# Mutational Analysis of a Nanobody Designed Against SulA

The target was the cell division inhibitor SulA from *Alkalimonas*.

Target sequence: MSSPQSRKQTSMNISNQPGLHYCLPSAEQQESRYLHELLQQQQHAKGWTLILAPETTSLKVLADMEVFQQSRTLLIHRKQIQDLAGTLKKAILAGTCSCIINFAELTDLQQTHELSLLAESCGCAVYCFTTNTSWCH

Starting nanobody, numbered sequentially rather than by an antibody scheme: QVQLQESGGGLVQAGGSLRLSCAASGNTDNLILMGWYRQAPGKEREFVAAISDIGITDYADSVKGRFTISRDNAKNTVYLQMNSLKPEDTAVYYCASPFNDYWGQGTQVTVSS

Structure prediction before any mutation:
């Protein structure tokens, strides 16, 4: 018996469980693949996907994705956000979004923990795309 | 503050059509999602349709193919075209900006058999 599967291509196994998920892609290509897989998963969800505070580079990546153009997405730009934690709380509590893709930095560990619990209880999956993980502990 | 005013409800026979309108007034700059919800007597309010500020739409399964939501941003007005109406569509229909928690007072739609 031969096993050709030892060189399996890396696949993104993205959890869809409610709560906060930390997405730390090391390169732009990994971010692009992660966003693509995430949006493909959301095409079967009943709720909307909120994209919060994307960087210009992330917007360009999203704009080039056919799956993004077909998705039920809402976009809030960085300049529209006065209170990040408050905006996240409203989005989670409204029940409109089953998925939030957050590019903004959460700097308060207590607020982050509270948001994680809220997302779990409301059935919302929040994916945080940040390079700073010091607030996650 | 935002105020939402529905109009266009009424009585119609099964198979008929109605068009609901929702005019938004006040500070309407951040209404990124608008929608319609309905509540029949003795039932919980249920989602009907939604439209984003860039025109992406979503519908409840029970109304797909019969209802069409549209939006005129210049008039700050959202429409619900309801075709092939059924008695089970009878409800009070509410216009909403659910992300901002703004709701209209509701308009009655009654579909007779």
């Amino acid at each position: 018996m031969s096993s050709p599967q030892s060189r399996k291509q890396t696949s993104m196994n993205i959890s869809n469980q409610p709560g906060l998920h930390y997405c730390l892609p090391s390169a732009e290509q990994q971010e692009s693949r992660y966003l693509h897989e995430l949006l493909q998963q959301q095409q079967h969800a009943k709720g909307w996907t909120l994209i919060l505070a994307p960087e210009t580079t992330s917007l360009k990546v999203l704009a080039d994705m056919e799956v993004f153009q077909q998705s039920r997405t809402l976009l809030i730009h960085r300049k529209q956000i006065q209170d990040l934690a408050g905006t996240l709380k409203k989005a989670i509590l409204a029940g409109t979004c089953s998925c939030i893709i957050n590019f903004a930095e959460l700097t308060d560990l207590q607020q982050t923990h509270e948001l994680s619990l809220l997302a779990e209880s409301c059935g919302c999956a929040v994916y945080c795309f940040t390079t700073n993980t010091s607030w996650c502990h | 503050q935002v105020q939402l005013q529905e109009s266009g409800g009424g009585l119609v026979q099964a198979g008929g059509s109605l068009r609901l309108s929702c005019a938004a007034s006040g500070n309407t700059d951040n209404l990124i999602l608008m929608g319609w919800y309905r509540q029949a007597p003795g039932k919980e309010r249920e989602f009907v349709a939604a439209i984003s500020d860039i025109g992406i739409t979503d519908y409840a399964d029970s109304v797909k193919g019969r209802f069409t939501i549209s939006r005129d941003n210049a008039k700050n007005t959202v429409y619900l075209q309801m075709n092939s109406l059924k008695p089970e569509d009878t409800a009070v229909y509410y216009c909403a900006s659910p992300f901002n928690d703004y709701w209209g007072q509701g308009t009655q739609v009654t579909v007779s058999s």

All structures and outcomes reported here were computed rather than measured, and real binding may differ.

## 1. Candidate L33T

The CDR1 mutation L33T ranked worse than the starting design, which remained the baseline. It replaced a hydrophobic leucine with a smaller, more polar side chain. Neither sequence was placed on SulA with confidence, so the difference could not be traced to a contact.

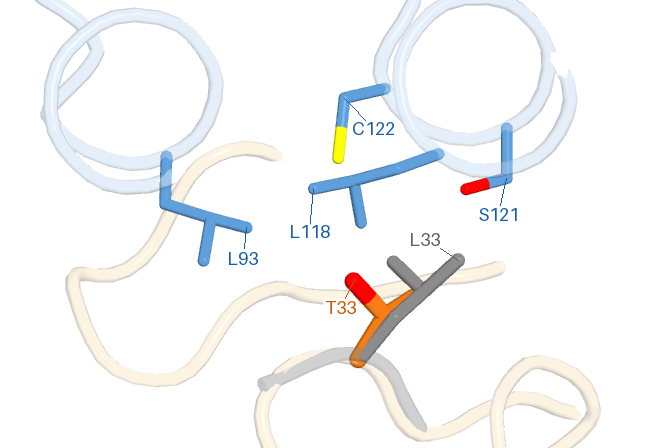
L33T near SulA Leu93, Leu118, Ser121 and Cys122, with the old binder laid onto the new pose (old side chain gray, new side chain orange, target residues blue). Each close-up shows one of several predicted models, with close polar atoms joined by dashes; the text follows the consensus of the predictions, so the two can differ.

## 2. Candidate A50M/T57N

The CDR2 mutations A50M and T57N were predicted to weaken binding and were discarded. Methionine added bulk, while asparagine exchanged one polar group for another. The binding mode remained uncertain, and neither mutation could be singled out.

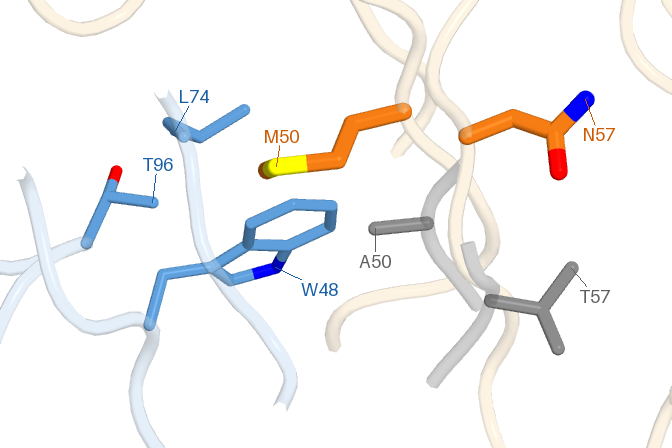
A50M and T57N, shown with SulA Trp48, Leu74 and Thr96.

## 3. Candidate I56N/D58Q

Combining I56N and D58Q in CDR2 had a negative predicted effect. The pair removed a hydrophobic side chain and a negative charge, but no reliable complex was available to show which mattered. The baseline was unchanged.

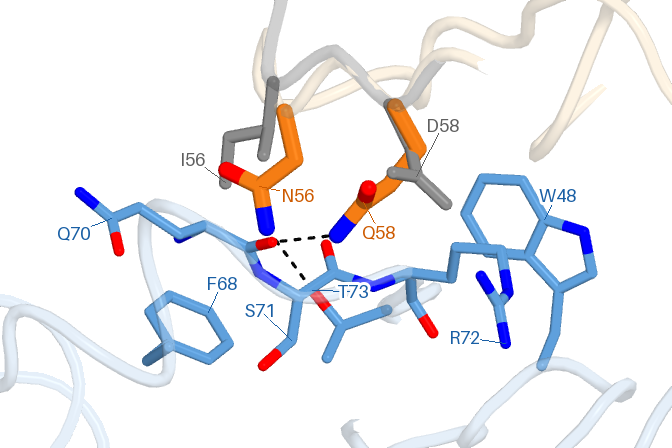
I56N and D58Q near SulA Trp48, Phe68 and Arg72, with the old binder laid onto the new pose.

## 4. Candidate A50L/F99W

A50L in CDR2, together with F99W in CDR3, underperformed in silico. Both mutations enlarged nonpolar side chains, yet the added surface did not settle the nanobody into a dependable orientation. Neither was retained.

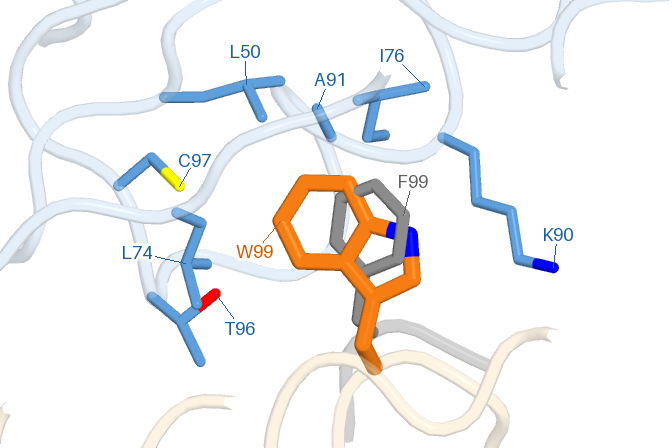
F99W among SulA Leu50, Leu74, Ile76, Ala91 and Cys97.

## 5. Candidate N30D/I32L

The CDR1 mutations N30D and I32L were predicted to strengthen binding, and the candidate became the baseline. A credible complex now emerged, in which nanobody Leu32 lay against Ile76 on a SulA strand, while Asp30 had no persistent partner. Leucine branches farther from the backbone than isoleucine and may have fitted this hydrophobic surface better, although the two mutations were not tested separately.

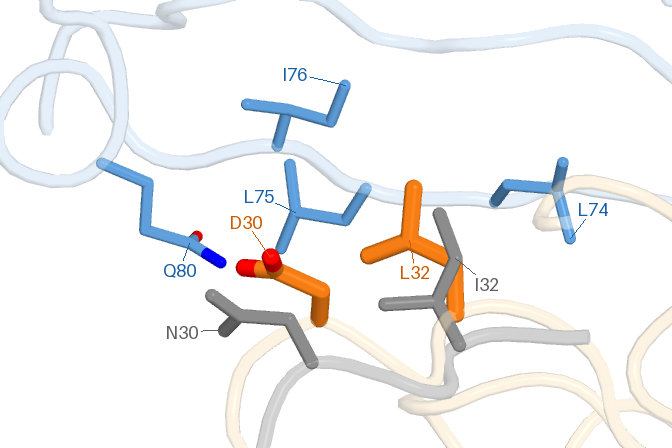
I32L and N30D, shown with SulA Leu74, Leu75, Ile76 and Gln80.

## 6. Candidate I54D

I54D in CDR2 was favored by the calculation and was carried forward. Ile54 had rested on SulA Phe68, Thr73 and Leu75, whereas Asp54 made no lasting contact, and the nanobody shifted. Its Ser52 and Asp53 lost hydrogen bonds to the target backbone at Thr73 and Leu75, respectively, and its Asp58 left target Arg72.

In exchange, nanobody Leu33 met SulA Thr96, and framework Tyr37 both packed against the helical Ala94 and hydrogen-bonded to its backbone. A charged residue is poorly suited to a largely nonpolar patch, so aspartate may have helped indirectly, by releasing CDR2 and allowing a better overall fit.

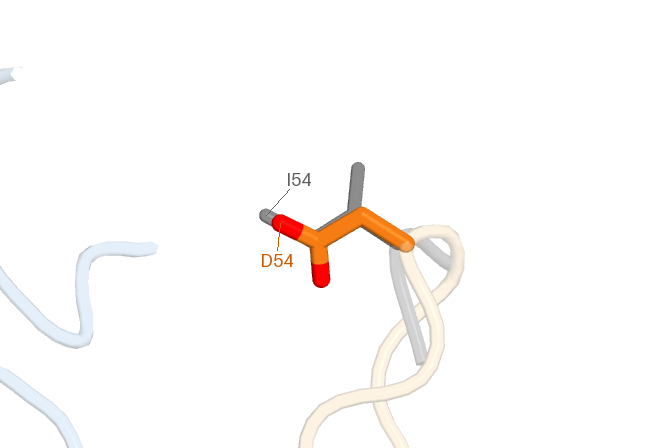
I54D, with the old binder laid onto the new pose and no SulA residue near enough to be drawn.

## 7. Candidate I56T/P98L

I56T in CDR2 and P98L in CDR3 together ranked far worse and were rejected. In the baseline, Ile56 contacted SulA Trp48 and Arg72, and Pro98 sat against target Ala94. The candidate could no longer be positioned reliably. Threonine offered less nonpolar surface, and leucine removed proline's restraint on the loop; either might have been responsible.

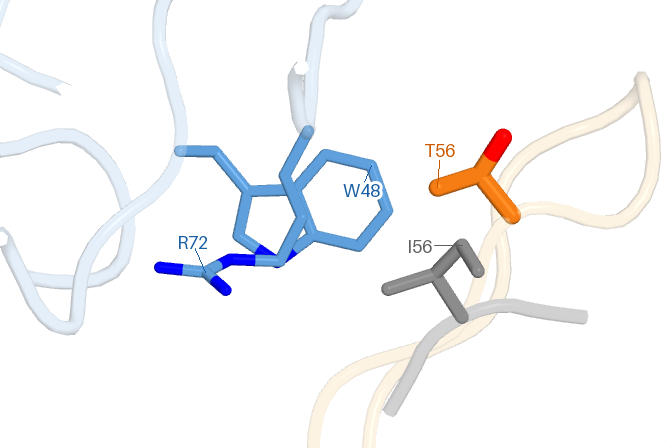
I56T beside SulA Trp48 and Arg72.

## 8. Candidate N100F

The CDR3 mutation N100F was strongly disfavored by the calculation and was not kept. Phe100, like Asn100 before it, only grazed SulA Lys90. The nanobody moved, however, restoring the contact between its Asp58 and target Arg72 while separating Leu33 from target Thr96 and Tyr37 from target Ala94. The penalty in this background probably reflected the loss of those gains from I54D, although the local contacts did not explain the movement.

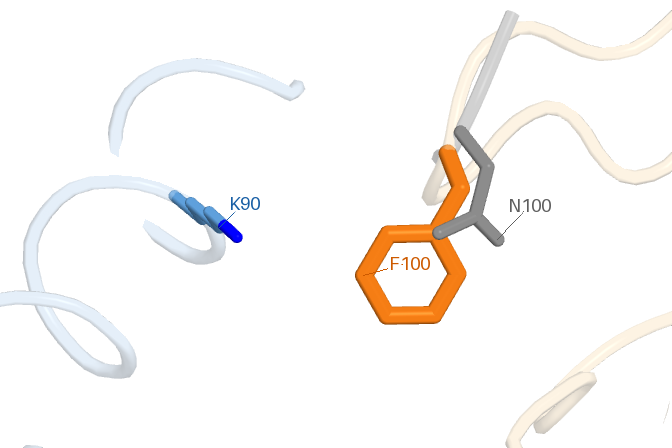
N100F near SulA Lys90, with the old binder laid onto the new pose.

## 9. Candidate L33I/S52L

Pairing L33I in CDR1 with S52L in CDR2 was predicted to weaken binding greatly, leaving the baseline in place. Leu33 had contacted SulA Trp48, Leu74 and Thr96, and Ser52 had also adjoined Trp48. No trustworthy arrangement survived the mutations. Altered branching at position 33 or extra bulk at position 52 could have disturbed the fit around the target tryptophan.

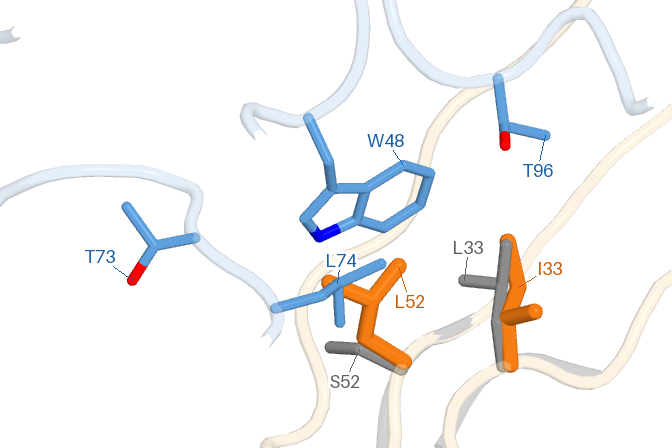
L33I and S52L with SulA Trp48, Leu74 and Thr96, the candidate being laid onto the baseline pose.

## 10. Candidate L31I/S52D

With L31I in CDR1 and S52D in CDR2, the candidate outperformed the baseline in silico and replaced it. Position 31 had no consistent target contact as either leucine or isoleucine. Asp52 preserved the packing of serine against SulA Trp48 and added a hydrogen bond to it. A carboxylate is a good acceptor for the indole NH of tryptophan, making this bond a plausible source of the gain, though an indirect contribution from Ile31 could not be excluded.

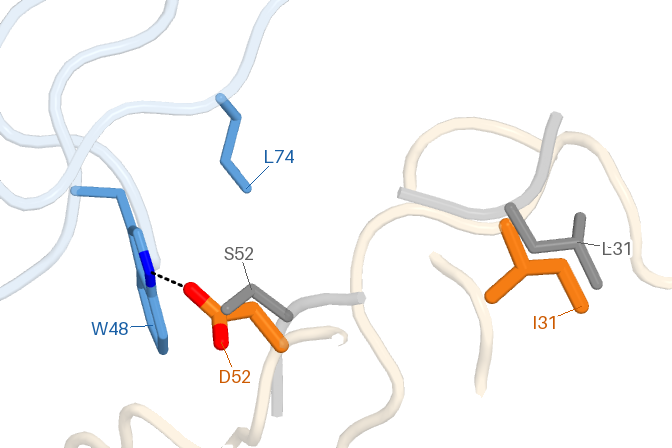
S52D and L31I, shown with SulA Trp48 and Leu74.

## 11. Candidate I56F/F99W

The predicted effect of I56F in CDR2 with F99W in CDR3 was strongly negative, and both were dropped. Phe56 kept the same SulA partners as isoleucine, Trp48 and Arg72. Phe99 had occupied a hydrophobic site formed by target Leu74, Ala91, Ala94 and Cys97; Trp99 additionally reached Leu50 and Ile76 but lost Ala94.

Reaching more residues therefore did not ensure a better result. Tryptophan may have been too large to seat well, consistent with the earlier A50L/F99W outcome, but it was never tested alone and Phe56 may also have contributed.

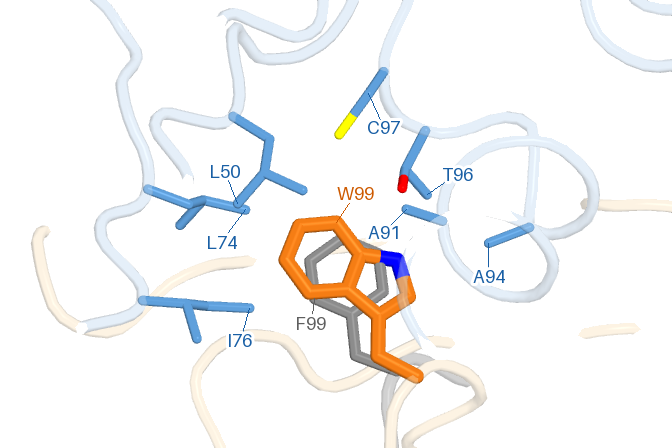
F99W among SulA Leu50, Leu74, Ile76, Ala91, Ala94 and Cys97.

## 12. Candidate L33S

The single CDR1 mutation L33S ranked far worse and was discarded. Leucine had bridged SulA Trp48, Leu74 and Thr96, and with serine the complex became uncertain. A short, polar side chain presumably could not fill the space between these residues. This result isolated position 33 as important and agreed with the poorer predictions for the threonine and isoleucine candidates.

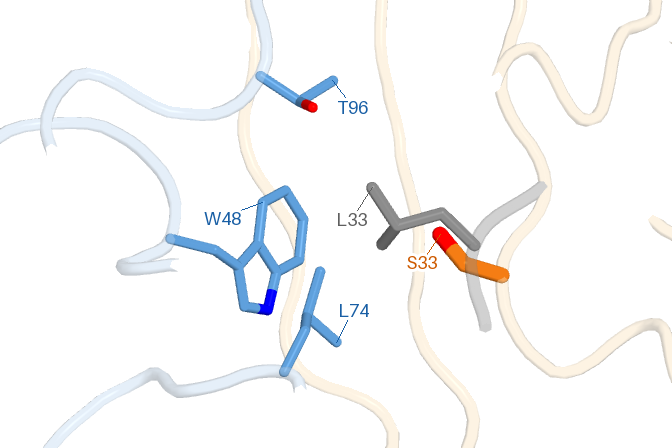
L33S with SulA Trp48, Leu74 and Thr96, the candidate being laid onto the baseline pose.

## 13. Candidate D58N/N100F

D58N in CDR2 with N100F in CDR3 left predicted binding essentially unchanged, so the baseline stood. Asp58 had formed a salt bridge with SulA Lys46, hydrogen-bonded to the Gly47 backbone and packed against Gly47 and Trp48. Neutral Asn58 kept only the Trp48 contact and bonded instead to the Lys46 backbone.

Asn100 had lacked a stable partner, whereas Phe100 reached target Ile76 and Gln80, and neighboring Phe99 also met Ile76. This candidate alone could not distinguish offsetting effects from two nearly neutral mutations.

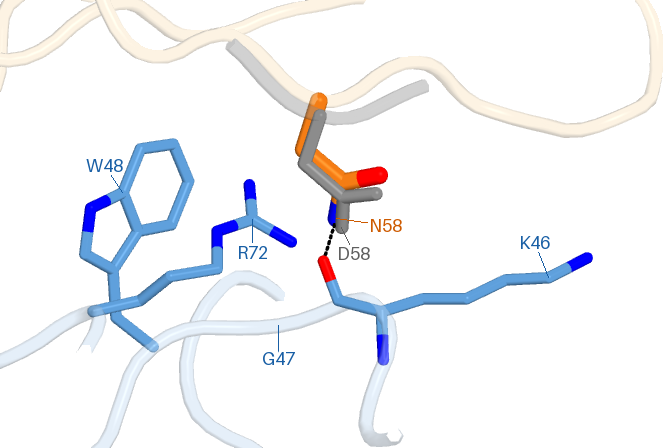
D58N beside SulA Lys46, Gly47, Trp48 and Arg72.

## 14. Candidate L33S/N100F

L33S combined with N100F underperformed severely in silico and was rejected. As with L33S alone, removing the leucine that contacted SulA Trp48, Leu74 and Thr96 left the binding mode unresolved. The added aromatic residue in CDR3 evidently could not compensate.

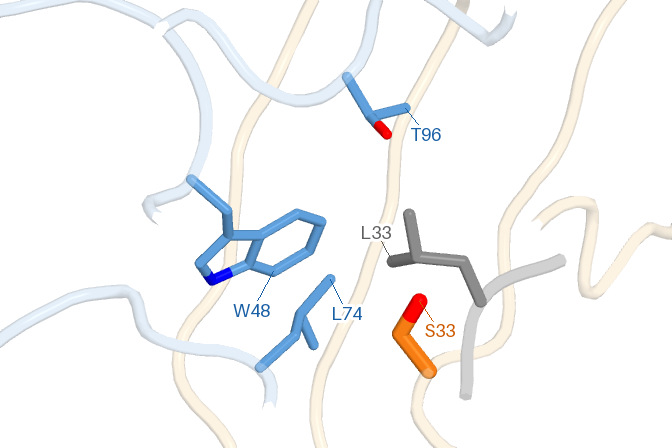
L33S, shown with SulA Trp48, Leu74 and Thr96.

## 15. Candidate N100F

N100F alone, now applied to the baseline containing Ile31 and Asp52, ranked about the same and was not adopted. Phe100 and Phe99 both gained contact with SulA Ile76, while nanobody Leu32 lost contact with target Leu74, suggesting that packing was redistributed without net benefit.

The contrast with the earlier large penalty showed that the effect of N100F depended on its background. The similar outcome for D58N/N100F also implied that losing the Asp58 salt bridge cost little, at least alongside Phe100.

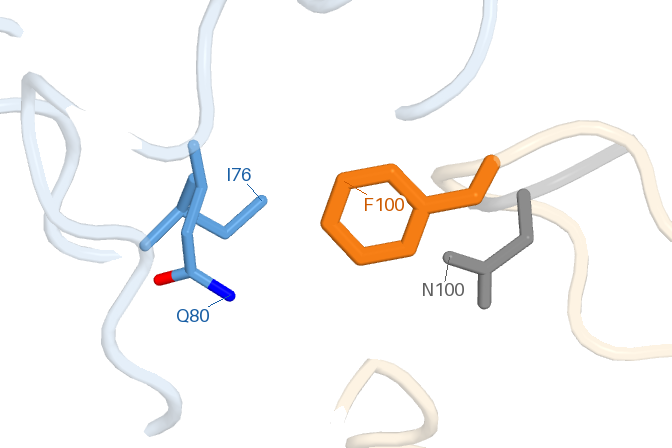
N100F near SulA Ile76 and Gln80.

## The final design and the preferences of SulA

The best design carried N30D, L31I, I32L, S52D and I54D. It ranked far better than the starting nanobody, although its interface was predicted with only moderate confidence.

Final sequence: QVQLQESGGGLVQAGGSLRLSCAASGNTDDILLMGWYRQAPGKEREFVAAIDDDGITDYADSVKGRFTISRDNAKNTVYLQMNSLKPEDTAVYYCASPFNDYWGQGTQVTVSS

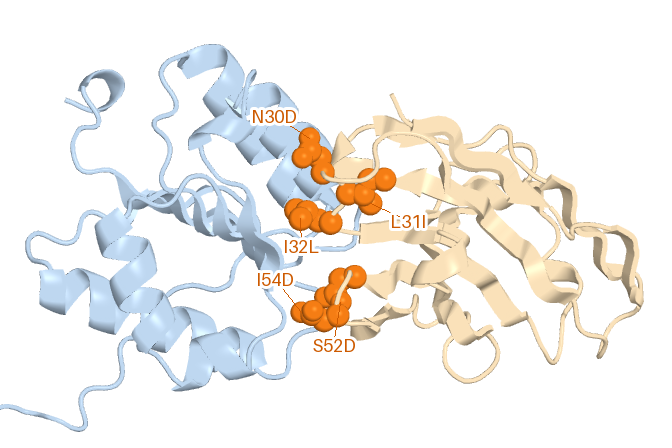
The final complex, with SulA in pale blue, the nanobody in pale orange and the side chains that differ from the start as orange spheres.

The predictions favored a hydrophobic center built from closely fitting side chains. The clearest preference was for leucine at nanobody position 33, between SulA Trp48, Leu74 and Thr96. Leu32 covered target Leu74 and Ile76, and Phe99 filled the site bounded by Leu74, Ala91, Ala94 and Cys97. Nanobody Tyr37 and Pro98 engaged target Ala94, while Phe47 met Thr96 and Asp101 met Lys90; of these four, only Pro98 was varied, and only in a pair.

Around SulA Trp48, the best design placed a small Ala50, an aliphatic Ile56 and a compact hydrogen-bond acceptor, Asp52. Polar contacts lined the edge: the backbones of nanobody Thr57 and Tyr59 bonded to target Arg72 and Lys46, respectively, and Asp58 and Asp61 formed salt bridges with Lys46, although the charge at position 58 appeared dispensable. At position 54, aspartate pointing clear of the target was preferred to isoleucine.

The calculations argued most directly against small polar residues at position 33. With less certainty, because the mutations came in pairs, they also disfavored greater bulk at positions 50, 52, 56 and 99, polar residues at 56 and the loss of Pro98. Phenylalanine at position 100 was neutral at best. Overall, the predictions favored preserving the fit around SulA Trp48, Leu74 and Ala94 over adding hydrophobic surface.